The target was the curli production assembly/transport component CsgE, from Gammaproteobacteria.

Target sequence: MSRALLAVVALCCALGSHARAGEDEIMGFIVDSTISHIGREFYRSFSDRLRDTSKLDFNLVVRERPDARWGSLVWVEYERNVVYRQFLRPNTSQLQDEARAAADLVLEAIAQQKLQRLLQDTHDLERDEI

Starting antibody Fv: VH: QVQLQESGPGLVKPSETLSLTCTVSGFSVSSYTLHWVRQAPGKGLEWLGVIFRNGATAYNTPFTSRLTISVDTSKNQFSLKLSSVTAADTAVYYCARDRGVLIQHWGQGTLVTVSS VL: EIVLTQSPDFQSVTPKEKVTITCRASQSVDYYLHWYQQKPDQSPKLLIKHASTLLSGIPSRFSGSGSGTDFTLTINSLEAEDAATYYCQQDYGIRLTFGQGTKLEIK

Nothing here was measured; every structure and every effect on binding is a prediction.

The first mutant was VH V101Y (numbering runs sequentially along each chain), at a CDR-H3 valine that only grazed target V82. Predicted binding was essentially unchanged. The tyrosine lay against target V83, while VL Y32 lost a hydrogen bond to target R63. There seemed to be room for a ring but no net reward, and the starting design remained the baseline.

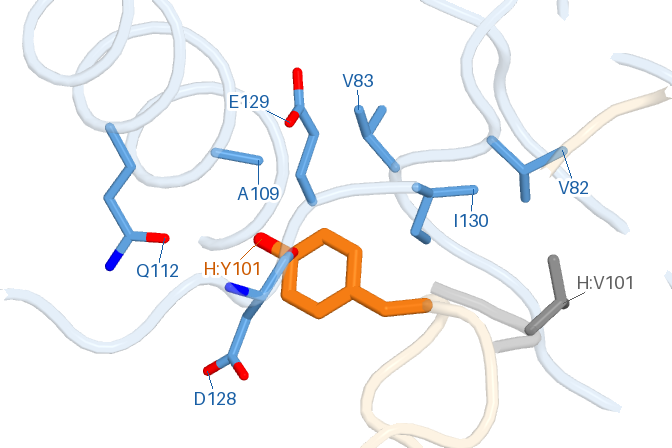
VH V101Y near target V82, V83 and E129, with the old binder laid onto the new pose, the old side chain gray, the new one orange and target residues blue. Here and below, any dashes link polar atoms that lie close in one sampled model; a bond that most other predictions lack is treated as absent in the text.

Next came VH F52Y/VL Y92N. In CDR-H2, F52 rested on target L73, Q86 and F87; in CDR-L3, Y92 lay along target R65 and hydrogen-bonded to it. The pair was predicted to be harmless but offered no gain, and was set aside. Y52 still reached L73 and F87, and N92 kept the hydrogen bonding without the packing. VL D91 gained a salt bridge to target R85 and VL I94 met target D67, while VL Y32 lost its bond to target R63, so gains and losses may have cancelled.

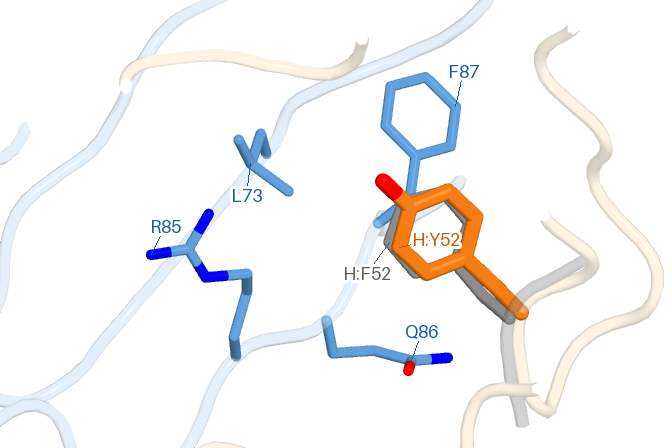
VH F52Y beside target L73, R85, Q86 and F87.

VH H105Y replaced a CDR-H3 histidine that just brushed target E129. Predicted affinity stayed about level, and the baseline stood. The tyrosine only skimmed target R127 and D128, although VH Q104 picked up a hydrogen bond to the E129 backbone. The position was probably too peripheral for a larger ring to bury much surface.

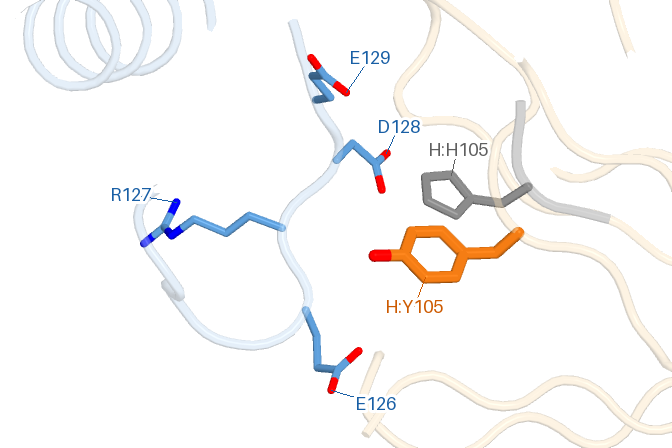
VH H105Y alongside target residues E126 to E129.

VH A58F put a ring on a CDR-H2 alanine that had no consistent contact with the target. This mutation was predicted to be helpful, and it entered the baseline. The phenylalanine reached target F87, already bordered by VH F52, VH A56 and VL I94. Covering more of that hydrophobic side chain presumably outweighed the loss of the bond between VL Y32 and target R63.

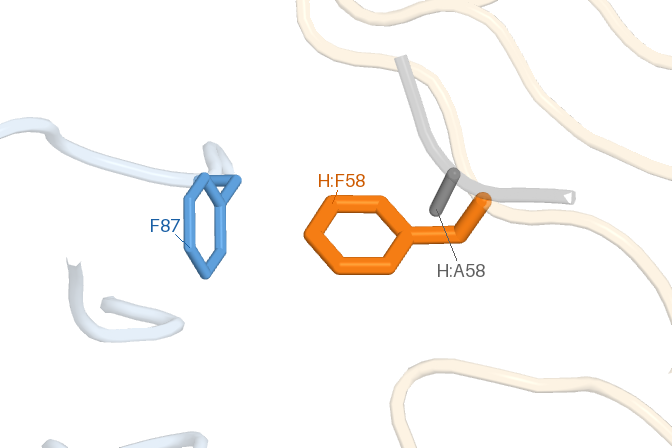
VH A58F next to target F87.

On that background, VH V101P changed a valine that now lay against E129 and I130 at the target's C terminus. Predicted binding was stronger, and the proline was carried forward with F58. It sat instead against target V82 and R85. A compact nonpolar residue apparently fitted this strand surface well, and proline might also have restrained the loop.

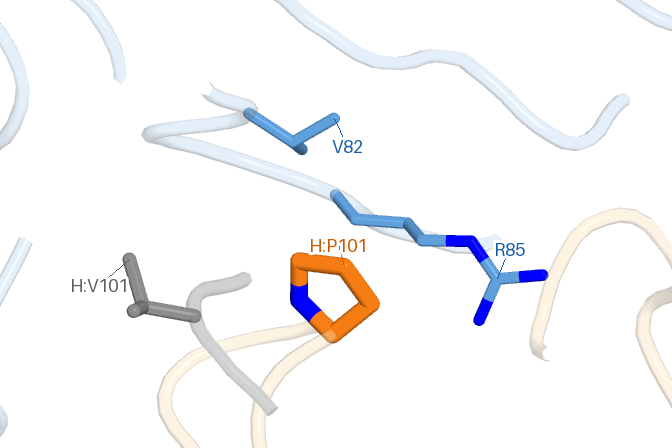
VH V101P with target V82 and R85, the old binder superposed on the new pose.

VH G26S/P101R exchanged that proline, seated on target V82 and R85, along with a CDR-H1 glycine that made no lasting contact. Predicted affinity was far lower. S26 stayed out of the interface, while R101 lay against target W75, V82 and R85, bringing its positive charge close to that of R85. Repulsion was the likeliest explanation, although neither mutation was tested alone.

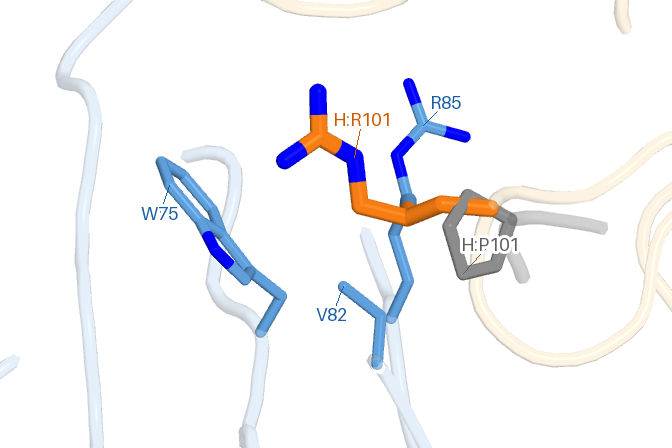
VH P101R among target W75, V82 and R85.

VH D98N removed the charge from a CDR-H3 aspartate with no stable partner on the target. It was expected neither to help nor to hurt, and the aspartate stayed. The asparagine found no partner either, but the pose shifted: VH N54 met target R89, VL T53 hydrogen-bonded to target N81, and VL Y92 lost its packing against target R65. The negative charge seemed dispensable in this baseline.

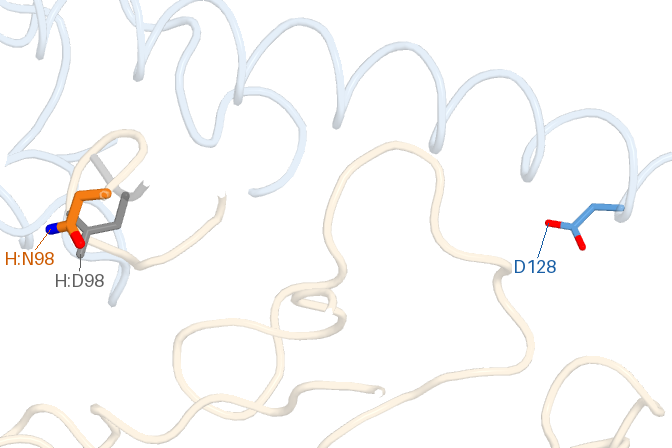
VH D98N shown with target D128.

VH F58L swapped the ring lying on target F87 for a branched aliphatic side chain. The exchange was predicted to be harmless, though no improvement, so F58 remained. Leucine also reached F87. Around it, VH N54 engaged target E98 as VH R53 lost its salt bridge there, VH A56 met target R89, and VH P101 slipped off target R85. Position 58 appeared to need hydrophobic reach more than aromaticity.

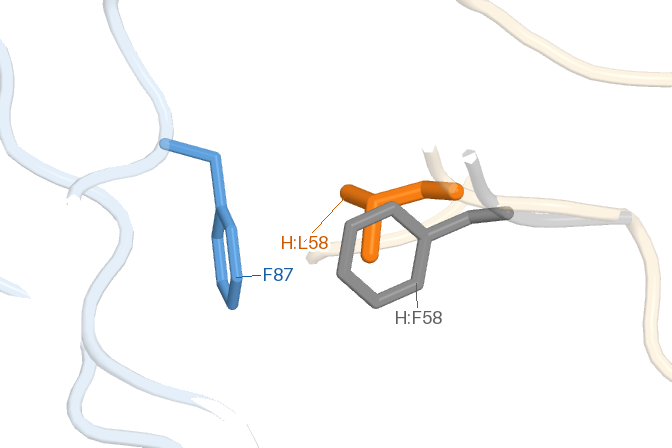
VH F58L beside target F87.

VH D98K/VL Y32Q reversed the charge of the unpartnered aspartate and replaced a CDR-L1 tyrosine that hydrogen-bonded to target W75 and E77 and leaned on W75 and V82. Together they were expected to hurt badly. K98 came near the like-charged target R85, and Q32 made only glancing contact with target W75, V82 and R85. The pose moved, separating VH P101 from R85 and VL Y31 from target R80. Repulsion, loss of the tyrosine or both could have been responsible.

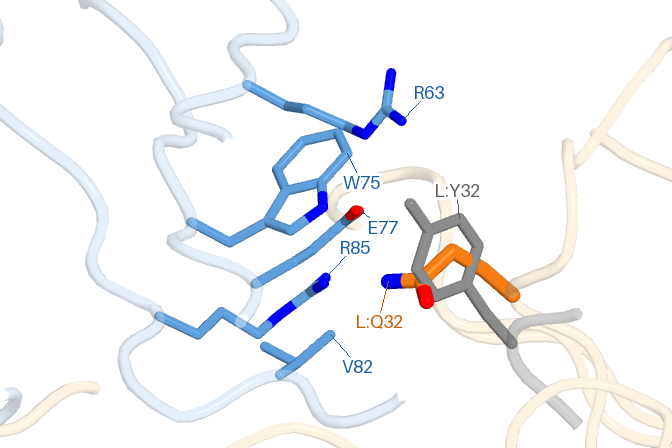
VL Y32Q amid target R63, W75, E77, V82 and R85.

In VH A56F/VL L55H, the CDR-H2 alanine had been touching target F87, whereas the CDR-L2 leucine had no regular contact. Predicted binding was weaker. F56 spread across target W70, F87 and R89, and H55 remained unengaged. The contacts did not explain the decline, which could have come from either mutation.

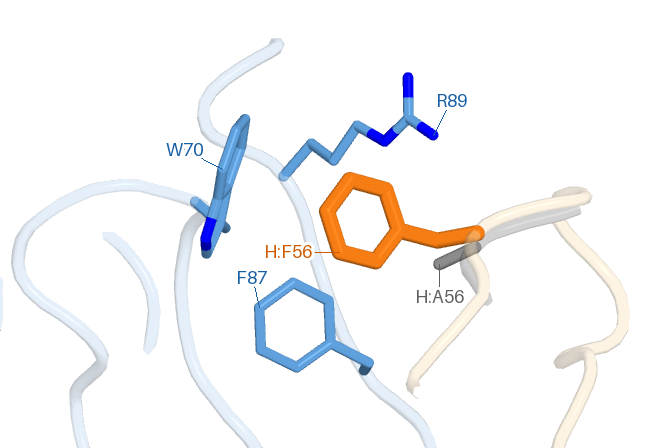
VH A56F with target W70, F87 and R89.

VH F52L/VL Y92D altered the phenylalanine resting on target Q86 and F87, and the tyrosine that lay along target R65 and bonded to it through the backbone. This mutant was predicted to be very harmful. It could not be placed reliably on the target, so there were no new contacts to interpret. Since the earlier Y52/N92 combination had been tolerated, either losing the ring at VH 52 or adding a charge at VL 92 was a plausible cause.

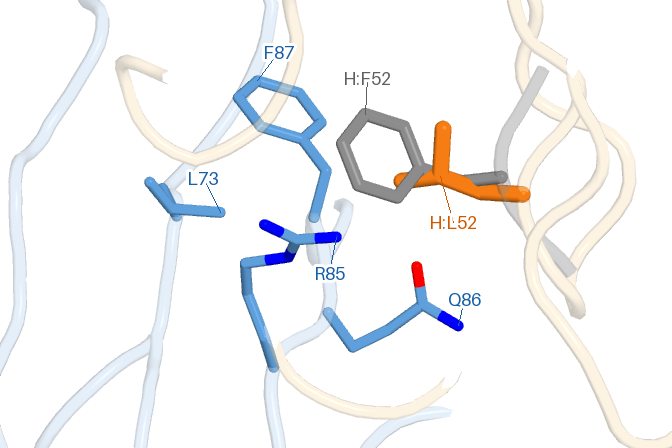
VH F52L shown with target L73, R85, Q86 and F87.

VH R53Y replaced the CDR-H2 arginine that formed a salt bridge with E98 on a target helix. Predicted affinity was lower, and the arginine was retained. The tyrosine settled against target Q86, but a neutral ring apparently could not make up for the charge pairing it had displaced.

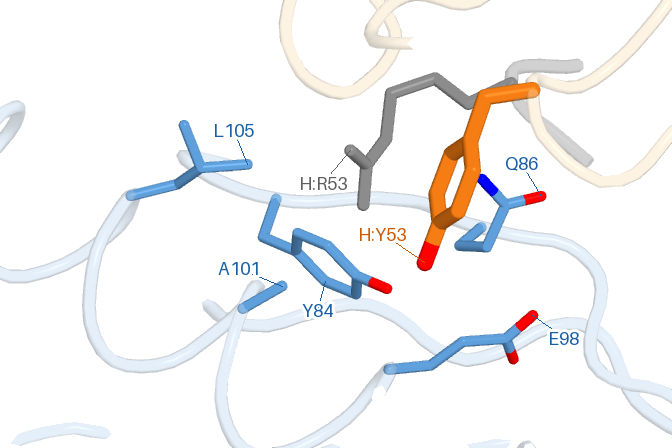
VH R53Y near target Y84, Q86, E98 and L105.

VH P101A trimmed the proline that sat against target V82 and R85. Predicted binding hardly moved, and the baseline kept its proline. Alanine touched the same residues, which argued against a special need for proline's rigidity. Compactness seemed the better explanation, given that tyrosine had done no better than valine while proline had improved on it.

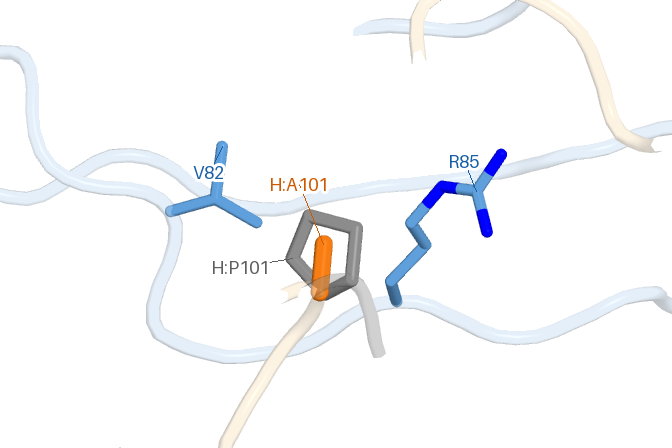
VH P101A next to target V82 and R85.

VL Y32N removed the ring that contacted target W75 and V82, together with its hydrogen bonds to W75 and E77. The mutation was predicted to be harmless, though it was not adopted. Asparagine scarcely reached V82, while VH P101 gained contact with target V83. The tyrosine therefore seemed less important than its contacts suggested. That cast more suspicion on the lysine in VH D98K/VL Y32Q, although glutamine and asparagine need not behave alike.

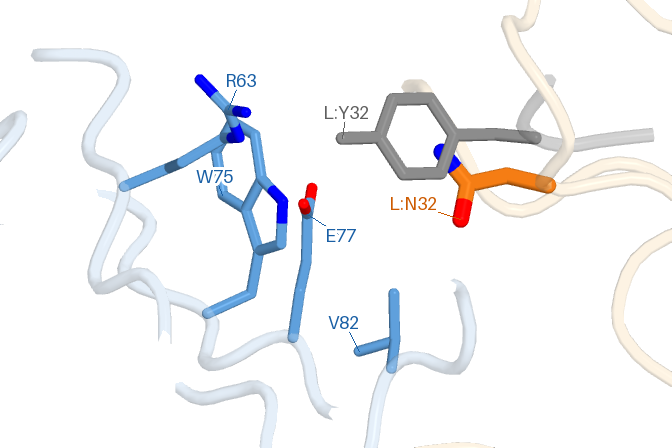
VL Y32N with target R63, W75, E77 and V82.

VH F52Y/N54F changed the phenylalanine on target Q86 and F87, and a CDR-H2 asparagine that hydrogen-bonded to the F87 backbone. Predicted affinity was higher, and this mutant became the baseline. In a shifted pose, Y52 covered target L73 and F87, and F54 lay across target Q86, R89 and E98. VH R53 now also touched Q86, while VH A56 met target W70 and VH T57 made a backbone hydrogen bond to it. On the other side, VL Y32 and Y92 lost their packing against target W75 and R65, respectively, and VL G93 lost its backbone bond to target R85.

A broader CDR-H2 footprint probably outweighed those losses. F52Y had brought no gain in its earlier pairing, which pointed toward N54F, but the background differed and neither mutation was isolated.

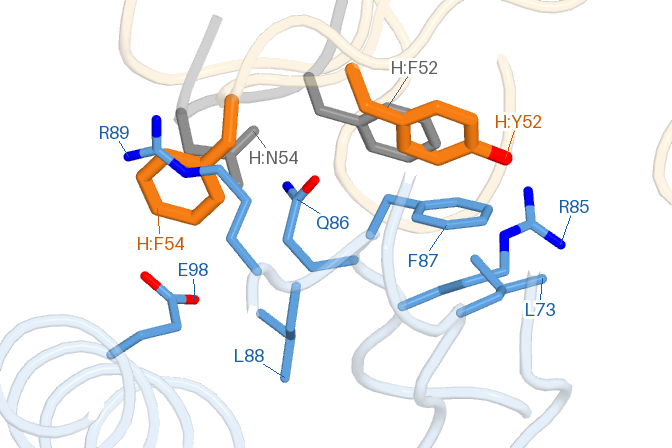
VH F52Y/N54F among target L73, Q86, F87, R89 and E98.

VL H50T shortened a CDR-L2 histidine that nestled against target N81 and V82, hydrogen-bonding to N81 and to the V82 backbone. The change was expected to hurt, and the histidine stayed. Threonine kept a bond to N81 but lost the packing and the bond to V82, probably for lack of reach. A new backbone hydrogen bond between VH P101 and target R85 did not appear to compensate.

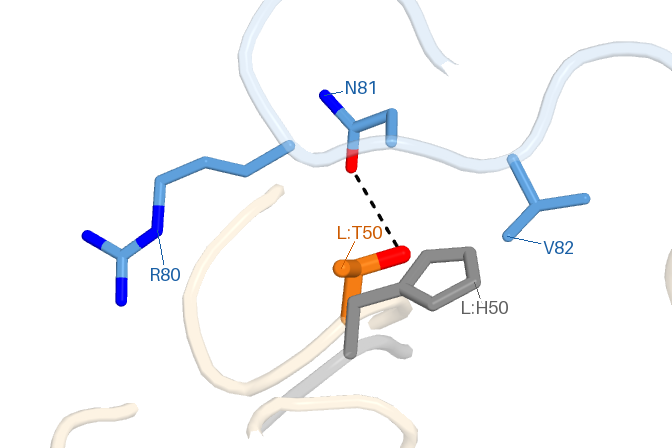
VL H50T beside target R80, N81 and V82.

The best design overall carried VH F52Y/N54F/A58F/V101P with an unchanged VL. Its predicted binding was far stronger than that of the starting antibody, and its interface was modelled with confidence.

Final design: VH: QVQLQESGPGLVKPSETLSLTCTVSGFSVSSYTLHWVRQAPGKGLEWLGVIYRFGATFYNTPFTSRLTISVDTSKNQFSLKLSSVTAADTAVYYCARDRGPLIQHWGQGTLVTVSS VL: EIVLTQSPDFQSVTPKEKVTITCRASQSVDYYLHWYQQKPDQSPKLLIKHASTLLSGIPSRFSGSGSGTDFTLTINSLEAEDAATYYCQQDYGIRLTFGQGTKLEIK

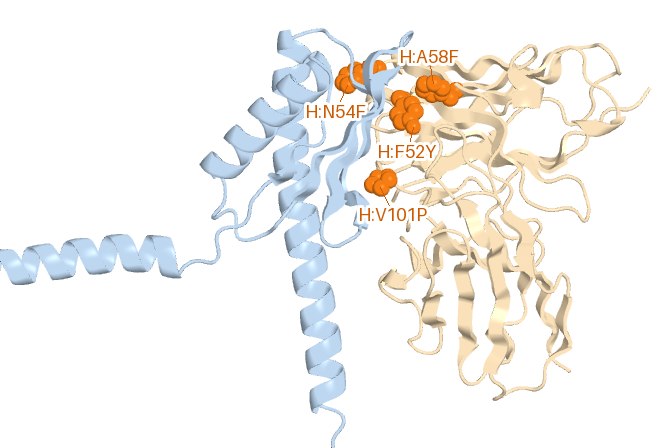
The whole final complex, with the target pale blue, the binder pale orange and side chains that differ from the start as orange spheres.

Against CsgE, the predictions favored a broad hydrophobic CDR-H2 surface around target F87, extending to W70, L73, Q86 and R89. That meant aromatic residues at VH 52 and 54, best seen as the Y52/F54 pair, and phenylalanine or leucine at VH 58, with arginine kept at VH 53 to pair with target E98. Along the target strand from V82 to R85, they favored a compact proline or alanine at VH 101, and beside target N81 and V82 they preferred histidine to threonine at VL 50. Target R85 finished in salt bridges with VH D98 and VL D91, although asparagine had been tolerated at VH 98, as it had at VL 32.

The main thing to avoid appeared to be positive charge near target R85, since both double mutants that put it there had much weaker predicted binding. The predictions also disfavored VH F52L/VL Y92D and VH A56F/VL L55H, without showing which member of each pair was at fault. Extra bulk was not enough in itself: tyrosine at VH 101 or 105 brought no predicted gain, and the added rings that were expected to help lay in CDR-H2, on or near target F87.